Designing a minibinder against a bacterial DinB family protein

A tryptophan flanked by two prolines sits in a loop of the target, a bacterial DinB family protein. Nearby helices and loops complete the site with aromatic, aliphatic and polar side chains.

Target sequence: MTAQEHLVRLSDRNFQTLSQTVRAFPKDKLDWKPAPGSRSALDQLQEIATILEASGDMYKTYKLEFNPEDFGAWMERRQQYTDAEELLQMIEKVTASNNETIMGIPEEDLVKPFEMPWPGEFRVIDVLGYHPWNMAYHDAQINYIASMLETPGEE

Starting binder, 64 residues: MSEEERDDLLRRAVRILGLSDSAAEKLDEYRDDPDAYAGLAYFYALIKGINVASPADALDYLRR

The two are predicted to dock like this:
């Protein structure tokens, strides 16, 4: 099994667990924020659905760039989608598209440098793991929000 | 915002977001454009996994 095949399997698994979390989540609380300045489940799903698009051609250039002039368009893009099932369909399409990108990266490129906004060595393979990581990260946070809805400020 | 306040905000951004020199230079290019500065800081925070709800919250996070 190649590293890319493993990342694809992980991405598909993490999409399935995210889907289970979201479908169990109360629809009328999708936009609820646990505290001022915190993030709702809706905001996090909107991020997952759109952040790879906002990251541009990074898997072609091996460099993470974001043009701040595009920020307004990205926020407008995110805010259009408020339905949980629609967001899951978008994230499913993003996952499938990202899996095609992962499988299209030549194996010899996996160890090549990837320029990130942080110091240290990043390789192409390290950044290819972003989407599966991002889904699992927000899956955990959305589950935590759900536990607060059952016993808010209690326990 | 004074030049000294902008320099302090950038130093905080580098420290808190862990920015490379090139990313810090890019952020500083927007020192006179508060919306672009906040948007870029917000994007970096989200990619890093820092929970901020808005560009304004990202700036508040840097001021802590």
């Amino acid at each position: 099994m190649t590293a890319q095949e493993h990342l694809v399997r992980l991405s598909d698994r993490n999409f399935q667990t995210l889907s289970q979390t979201v479908r169990a989540f109360p629809k009328d609380k999708l936009d609820w924020k646990p505290a001022p300045g915190s993030r709702s489940a809706l905001d996090q799903l909107q991020e997952i659905a759109t952040i790879l698009e906002a990251s541009g051609d990074m898997y072609k250039t091996y460099k993470l760039e974001f043009n701040p002039e595009d920020f307004g368009a990205w926020m407008e893009r995110r805010q259009q989608y408020t339905d949980a099932e629609e967001l899951l369909q978008m994230i499913e399409k993003v996952t499938a598209s990202n899996n095609e990108t992962i499988m299209g990266i030549p194996e010899e490129d996996l160890v090549k440098p990837f320029e990130m906004p942080w110091p240290g060595e990043f390789r192409v393979i390290d950044v290819l793991g972003y989407h599966p990581w991002n889904m699992a990260y927000h899956d955990a946070q959305i589950n935590y929000i759900a536990s607060m809805l059952e016993t808010p400020g209690e326990e | 915002m004074s030049e000294e306040e902008r320099d302090d905000l950038l130093r905080r951004a580098v420290r808190i977001l862990g920015l490379s020199d090139s990313a810090a230079e890019k952020l500083d290019e927007y020192r006179d454009d508060p919306d672009a500065y906040a948007g870029l800081a917000y994007f970096y925070a989200l990619i890093k996994g820092i929970n901020v709800a808005s560009p304004a919250d990202a700036l508040d996070y840097l001021r802590r």

Structures and outcomes here are computed, not measured, with each replacement's effect inferred from a modelled interface. Every design is made from, and compared with, the best binder so far, called the template. All replacements are in the binder.

1. For p.Ile47Thr/p.Lys48Asn, in which direction, if any, does predicted binding change? Prediction: Downward; it deteriorates. In the template's third helix, Ile47 rests against target Ile51, Trp118 and Tyr130, and Lys48 also lies on that tryptophan. The variant cannot be placed reliably. Shorter polar side chains probably cover this hydrophobic patch poorly, though neither replacement is tested alone.

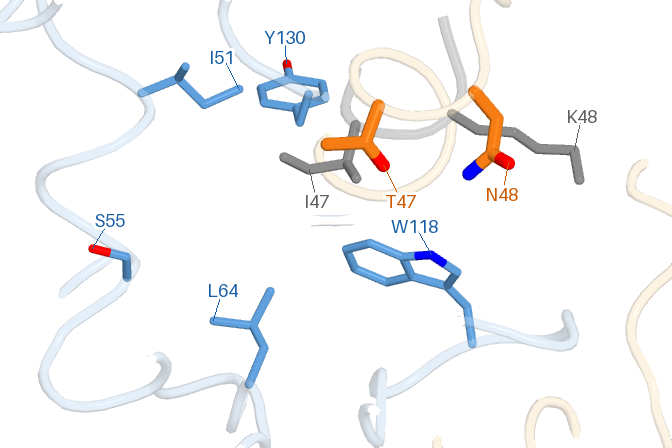
Binder p.Ile47Thr/p.Lys48Asn, with old side chains gray and new ones orange, near target Ile51, Trp118 and Tyr130 in blue. Each close-up shows one of several predicted models, with close polar atoms joined by dashes; the description keeps to bonds found in a majority of the models.

2. Is p.Ser22Ala/p.Leu46Met expected to make a better binder? Prediction: No, it is about the same. Binder Ser22 only grazes target Glu115, and alanine has no lasting contact. Binder Met46 keeps leucine's packing against target Glu47 and adds Phe71 and Trp74. Elsewhere, new packing may offset losses, including binder Tyr42's hydrogen bond to target Arg78. The template stays.

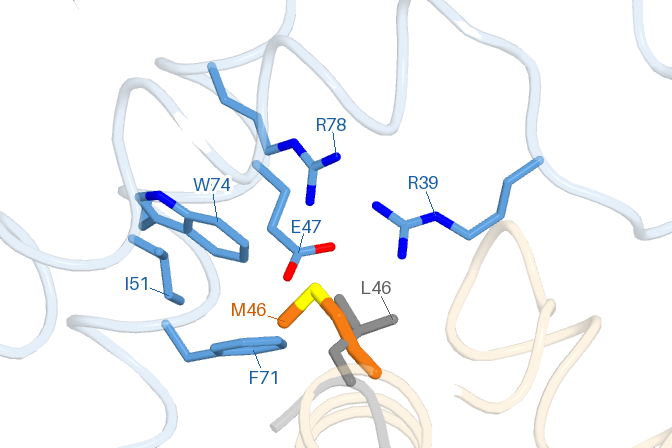
Binder p.Leu46Met near target Glu47, Phe71 and Trp74.

3. Is p.Leu46His an upgrade over the template in modelled binding? Prediction: No, it's a sideways move, and it is not kept. Histidine retains the contact with target Glu47, hydrogen-bonds to it and reaches target Arg39. Binder Tyr42 again loses its bond to target Arg78, so one polar interaction may simply replace another.

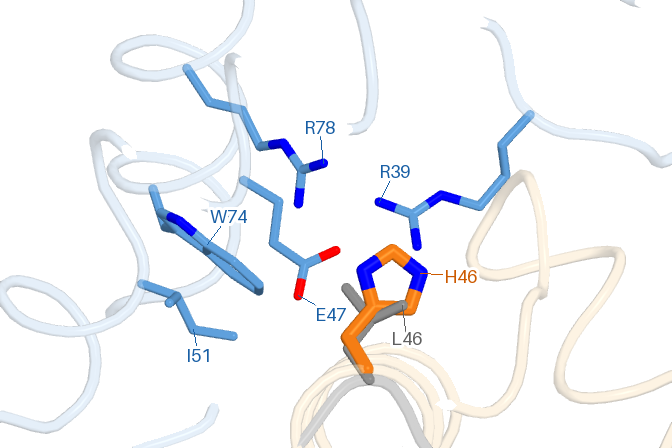
Binder p.Leu46His near target Arg39, Glu47 and Arg78.

4. Which way, if any, does p.Lys26Trp/p.Ile47Phe move predicted binding? Prediction: Downward; it weakens. Binder position 26 trades a hydrogen bond to the backbone of target Phe66 for packing on Phe66 and Pro68. Binder Phe47 gains target Leu64 and Met116 but leaves Ile51. Meanwhile, binder Leu17 and Ser20 lose their hydrogen bonds to the target's tryptophan loop, which may outweigh the added packing.

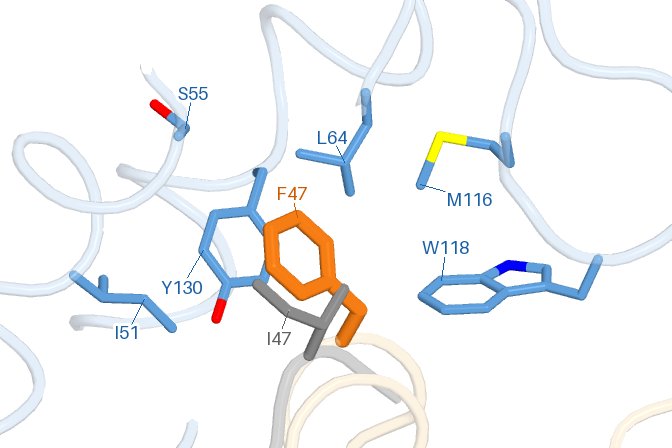
Binder p.Ile47Phe near target Leu64, Met116, Trp118 and Tyr130.

5. Does p.Tyr42Glu/p.Val52Ile make a better binder in the model? Prediction: No, a far worse one. Binder Tyr42 lies against target Phe71 and Trp74 and hydrogen-bonds to Arg78, whereas binder Val52 just brushes target Arg39. No dependable complex emerges. Exchanging a ring for a charge among aromatic neighbours seems the likelier cause.

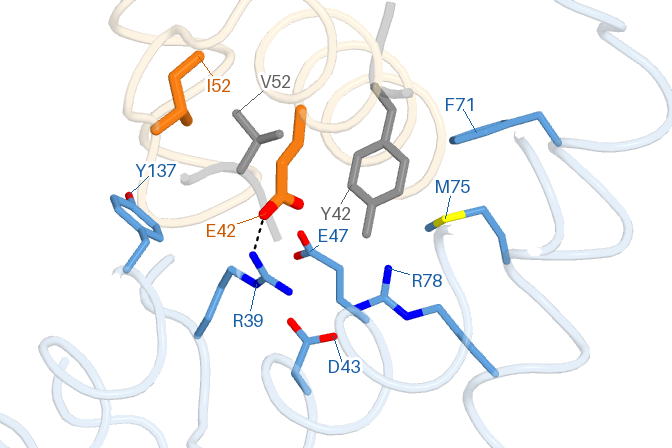
Binder p.Tyr42Glu/p.Val52Ile near target Arg39, Phe71 and Arg78.

6. Is p.Leu19Asn/p.Tyr42Leu an upgrade for predicted binding? Prediction: No, it's a large downgrade. Binder Leu19 only skims the target's tryptophan loop, and the variant's placement is uncertain. Leucine at binder position 42 is hydrophobic but lacks tyrosine's ring and hydroxyl, hinting that greasiness is not enough, although Asn19 may contribute.

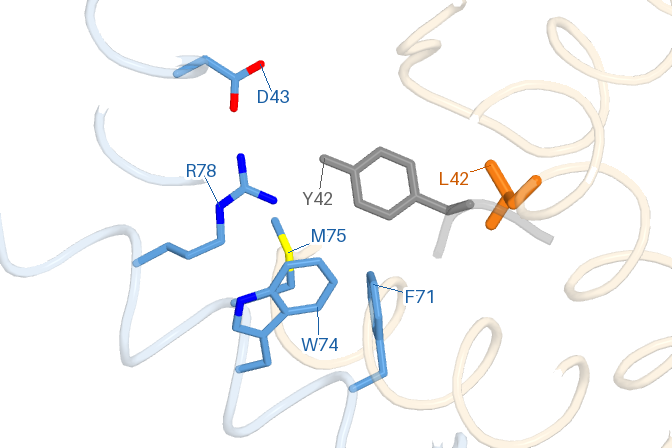
Binder p.Tyr42Leu, overlaid on the earlier pose, near target Phe71, Trp74 and Arg78.

7. For p.Tyr42Gln/p.Ile47Arg, what is the direction of any change in computed binding? Prediction: Steeply downward. The new side chains have no trustworthy contacts to inspect. Glutamine removes the ring facing target Phe71 and Trp74, while arginine brings a charge toward target Ile51 and Trp118. Either could disrupt hydrophobic packing.

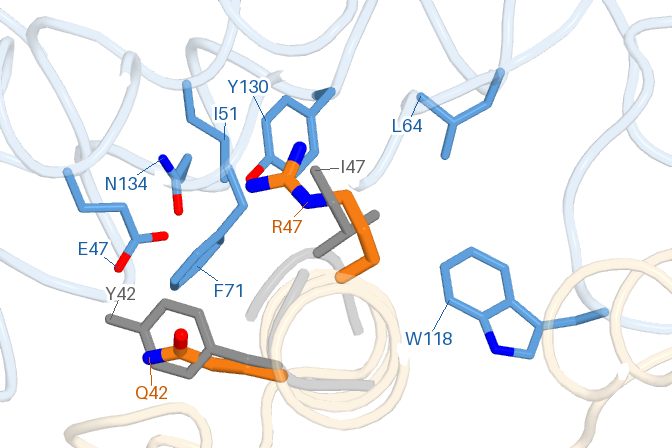
Binder p.Tyr42Gln/p.Ile47Arg, overlaid on the earlier pose, near target Ile51, Phe71 and Trp118.

8. Is p.Gly18Ala/p.Ala23Ile expected to improve the binder? Prediction: No, it makes it much worse. Binder Gly18 lightly touches the target's tryptophan loop, and binder Ala23 sits against target Pro117. The variant finds no convincing position. Isoleucine may crowd the proline, or the binder's loop may need glycine's flexibility.

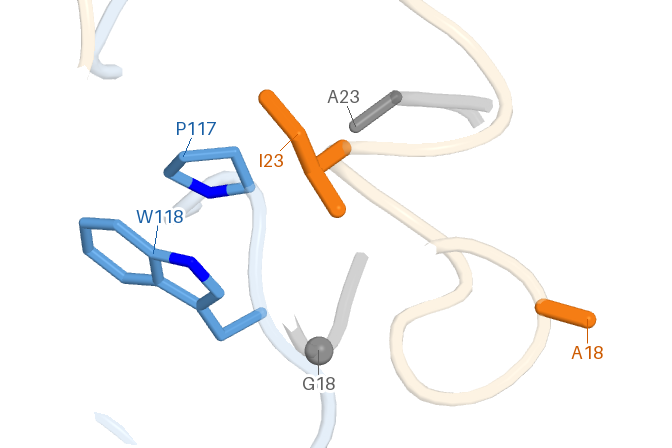
Binder p.Gly18Ala/p.Ala23Ile, overlaid on the earlier pose, near target Pro117 and Trp118.

9. Is p.Gly39Asn/p.Leu46Tyr an upgrade in modelled binding? Prediction: No, a severe downgrade. Binder Gly39 scarcely meets target Phe66 and Phe71, and binder Leu46 leans on target Glu47; their replacements cannot be located with confidence. Since position 46 tolerates methionine and histidine, tyrosine may be too bulky, or asparagine may not fit where glycine does.

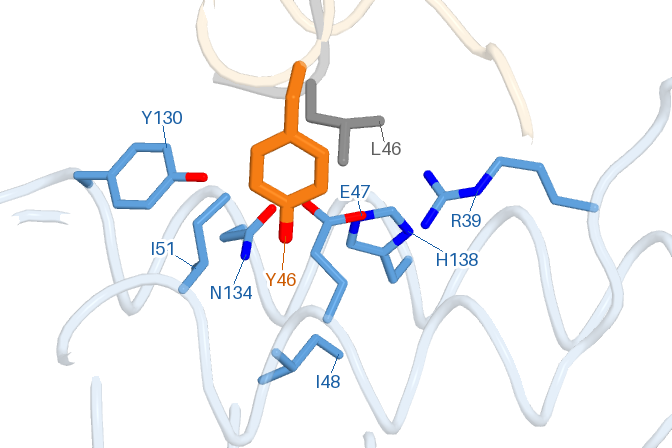
Binder p.Leu46Tyr, overlaid on the earlier pose, near target Glu47, Ile51 and His138.

10. Which way, if any, does p.Gly39Phe/p.Ile47Asn shift predicted binding? Prediction: Downward; it deteriorates sharply. No reliable arrangement is found. A ring replacing glycine could collide with target Phe66 or Phe71, and asparagine is a poor chemical match for the target's Ile51, Trp118 and Tyr130 patch.

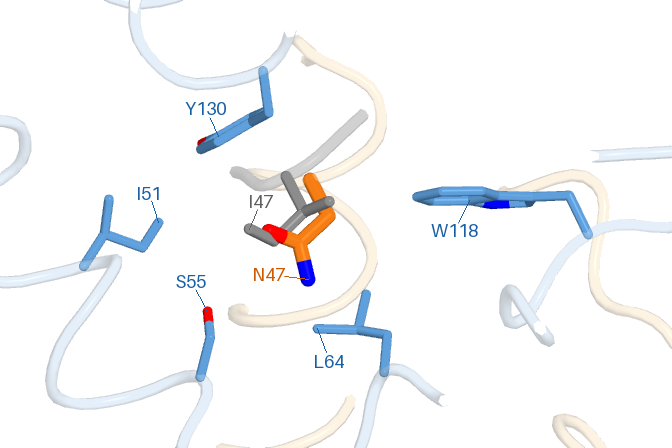
Binder p.Ile47Asn, overlaid on the earlier pose, near target Ile51, Trp118 and Tyr130.

11. Does p.Ala58Met make a better binder in the model? Prediction: Yes, it does, and this design becomes the template. Neither alanine nor methionine at this position in the binder's fourth helix touches the target consistently, so the contacts do not explain the gain.

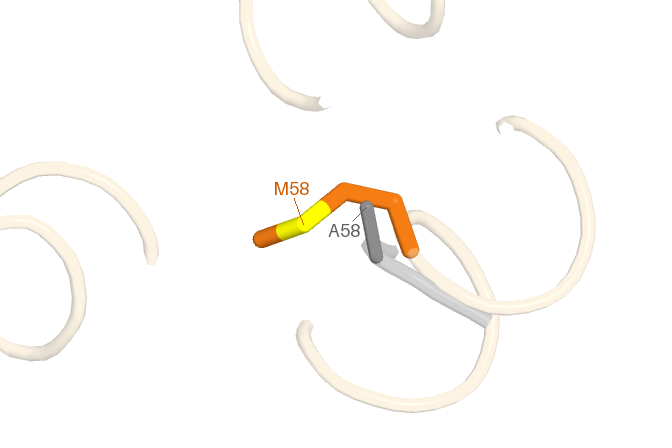
Binder p.Ala58Met, with no target residue close enough to draw.

12. Is p.Leu19Met/p.Tyr42Asp an upgrade for computed binding? Prediction: No, it's a major downgrade. In this template, Tyr42 rests on target Phe71, while Leu19 remains marginal. The variant has no well-defined placement. Short, charged aspartate probably cannot stand in for the ring, echoing the earlier designs that remove it.

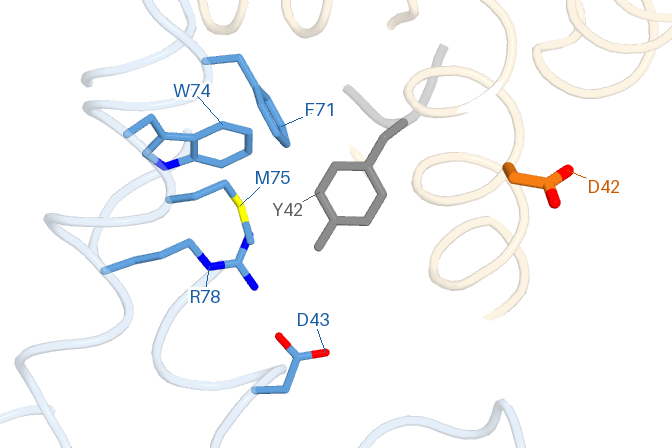
Binder p.Tyr42Asp, overlaid on the earlier pose, near target Phe71, Trp74 and Arg78.

13. For p.Ala23Leu, in which direction, if any, does predicted binding move? Prediction: Far downward. Alanine's contact with target Pro117 gives way to an uncertain complex. This replacement comes alone and agrees with the isoleucine design, suggesting that the proline leaves room only for a small side chain.

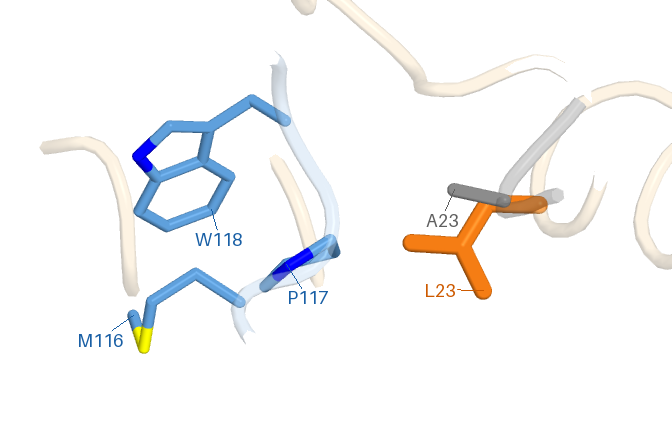
Binder p.Ala23Leu near target Met116, Pro117 and Trp118.

14. Is p.Ile47Phe expected to make a better binder? Prediction: Yes, and it joins the template. Phenylalanine keeps isoleucine's current contacts with target Ile51, Leu64, Trp118 and Tyr130 and extends to target Met58 and Met116, apparently filling the hydrophobic pocket more fully. The loss in design 4 may therefore stem from p.Lys26Trp, although that design also lacks p.Ala58Met.

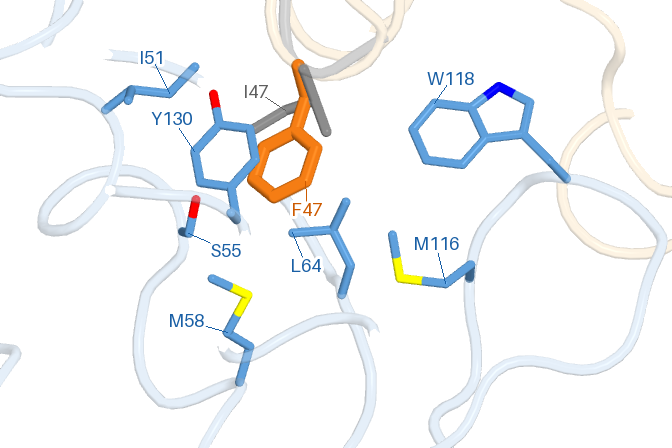
Binder p.Ile47Phe near target Ile51, Met58, Met116 and Trp118.

15. Is p.Tyr30Gln/p.Lys48Pro an upgrade in modelled binding? Prediction: No, a steep downgrade. Binder Tyr30 covers target Pro68 and binder Lys48 lies along target Trp118, but the variant yields no credible fit. Proline may distort the binder's third helix right beside Phe47, and losing the tyrosine ring could add to the cost.

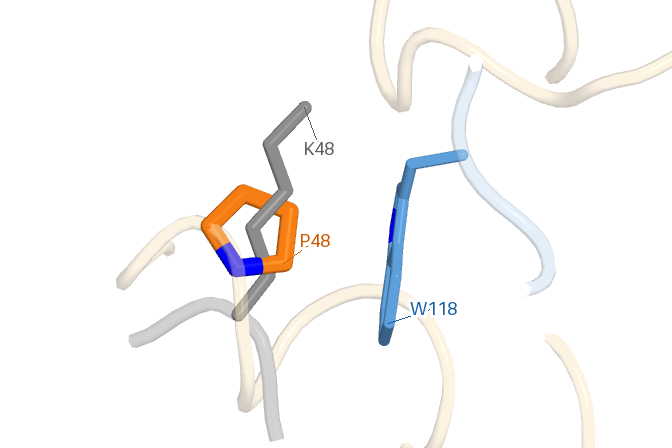
Binder p.Lys48Pro near target Trp118.

16. Which way, if any, does p.Ser20Asn/p.Ser22Lys move predicted binding? Prediction: Upward; it improves, and both replacements enter the template. Binder Asn20 keeps serine's backbone hydrogen bond with target Pro117, while its side chain bonds to the backbone of target Met116 and Trp118 instead of Pro117. Binder Lys22 turns a glancing contact with target Glu115 into a salt bridge. Either or both may secure this loop.

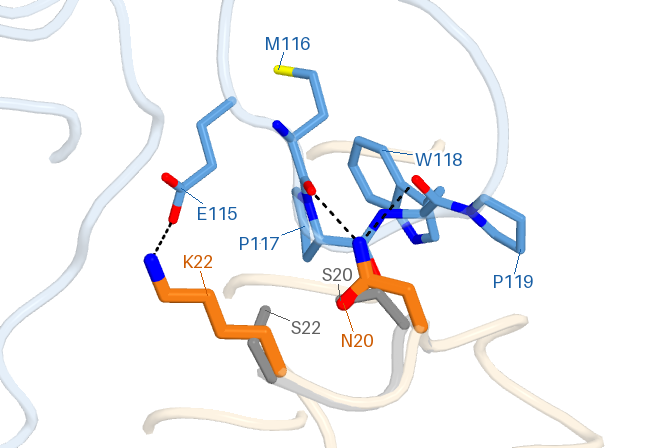
Binder p.Ser20Asn/p.Ser22Lys near target Glu115, Met116, Pro117 and Trp118.

17. Does p.Asn20Ser/p.Phe47Asn make a better binder in the model? Prediction: No, a far worse one. The binder shifts, its Ser20 merely brushes target Pro119, and its Asn47 retains only target Trp118 from the pocket. Because serine serves adequately in earlier templates, losing the hydrophobic ring is probably the larger problem.

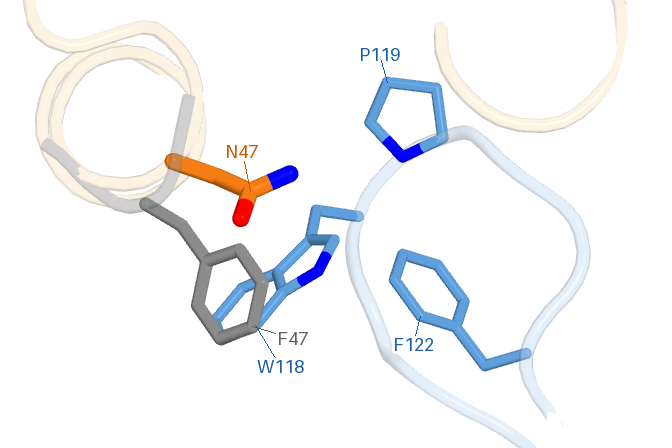
Binder p.Phe47Asn, with the old binder overlaid on the new pose, near target Trp118, Pro119 and Phe122.

The best overall is design 16, which carries p.Ser20Asn/p.Ser22Lys/p.Ile47Phe/p.Ala58Met. Its interface is confidently modelled, and it is predicted to bind far better than the starting binder.

Final sequence: MSEEERDDLLRRAVRILGLNDKAAEKLDEYRDDPDAYAGLAYFYALFKGINVASPADMLDYLRR

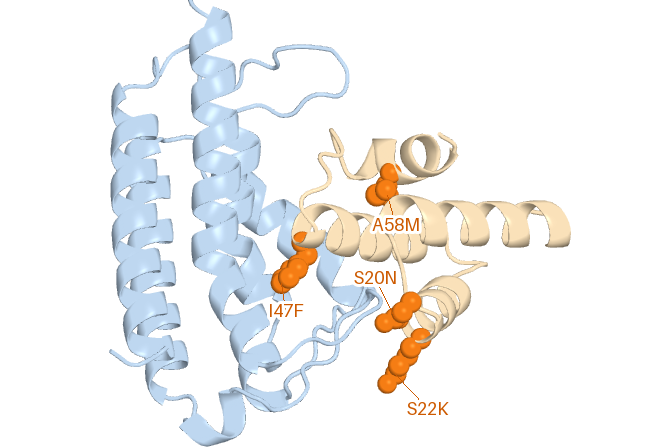
The whole final complex, with the target pale blue, the binder pale orange and side chains that differ from the start as orange spheres.

The predictions favor a binder whose third helix presents aromatic side chains: Phe47 in the hydrophobic pocket beside target Trp118, Phe43 against target Leu64, Phe66 and Trp74, and Tyr42 against target Phe71 with a hydrogen bond to Arg78. Along the target's tryptophan loop, they favor a small binder Ala23 and, as a pair, Asn20 for backbone hydrogen bonds and Lys22 opposite target Glu115. Binder Met58 helps for no visible reason, and binder position 46 accepts leucine, methionine or histidine.

They disfavor bulk at binder position 23. Judging from combined replacements only, they also disfavor polar residues at binder position 47, removing Tyr42, enlarging Gly39, and asparagine or proline in place of Lys48.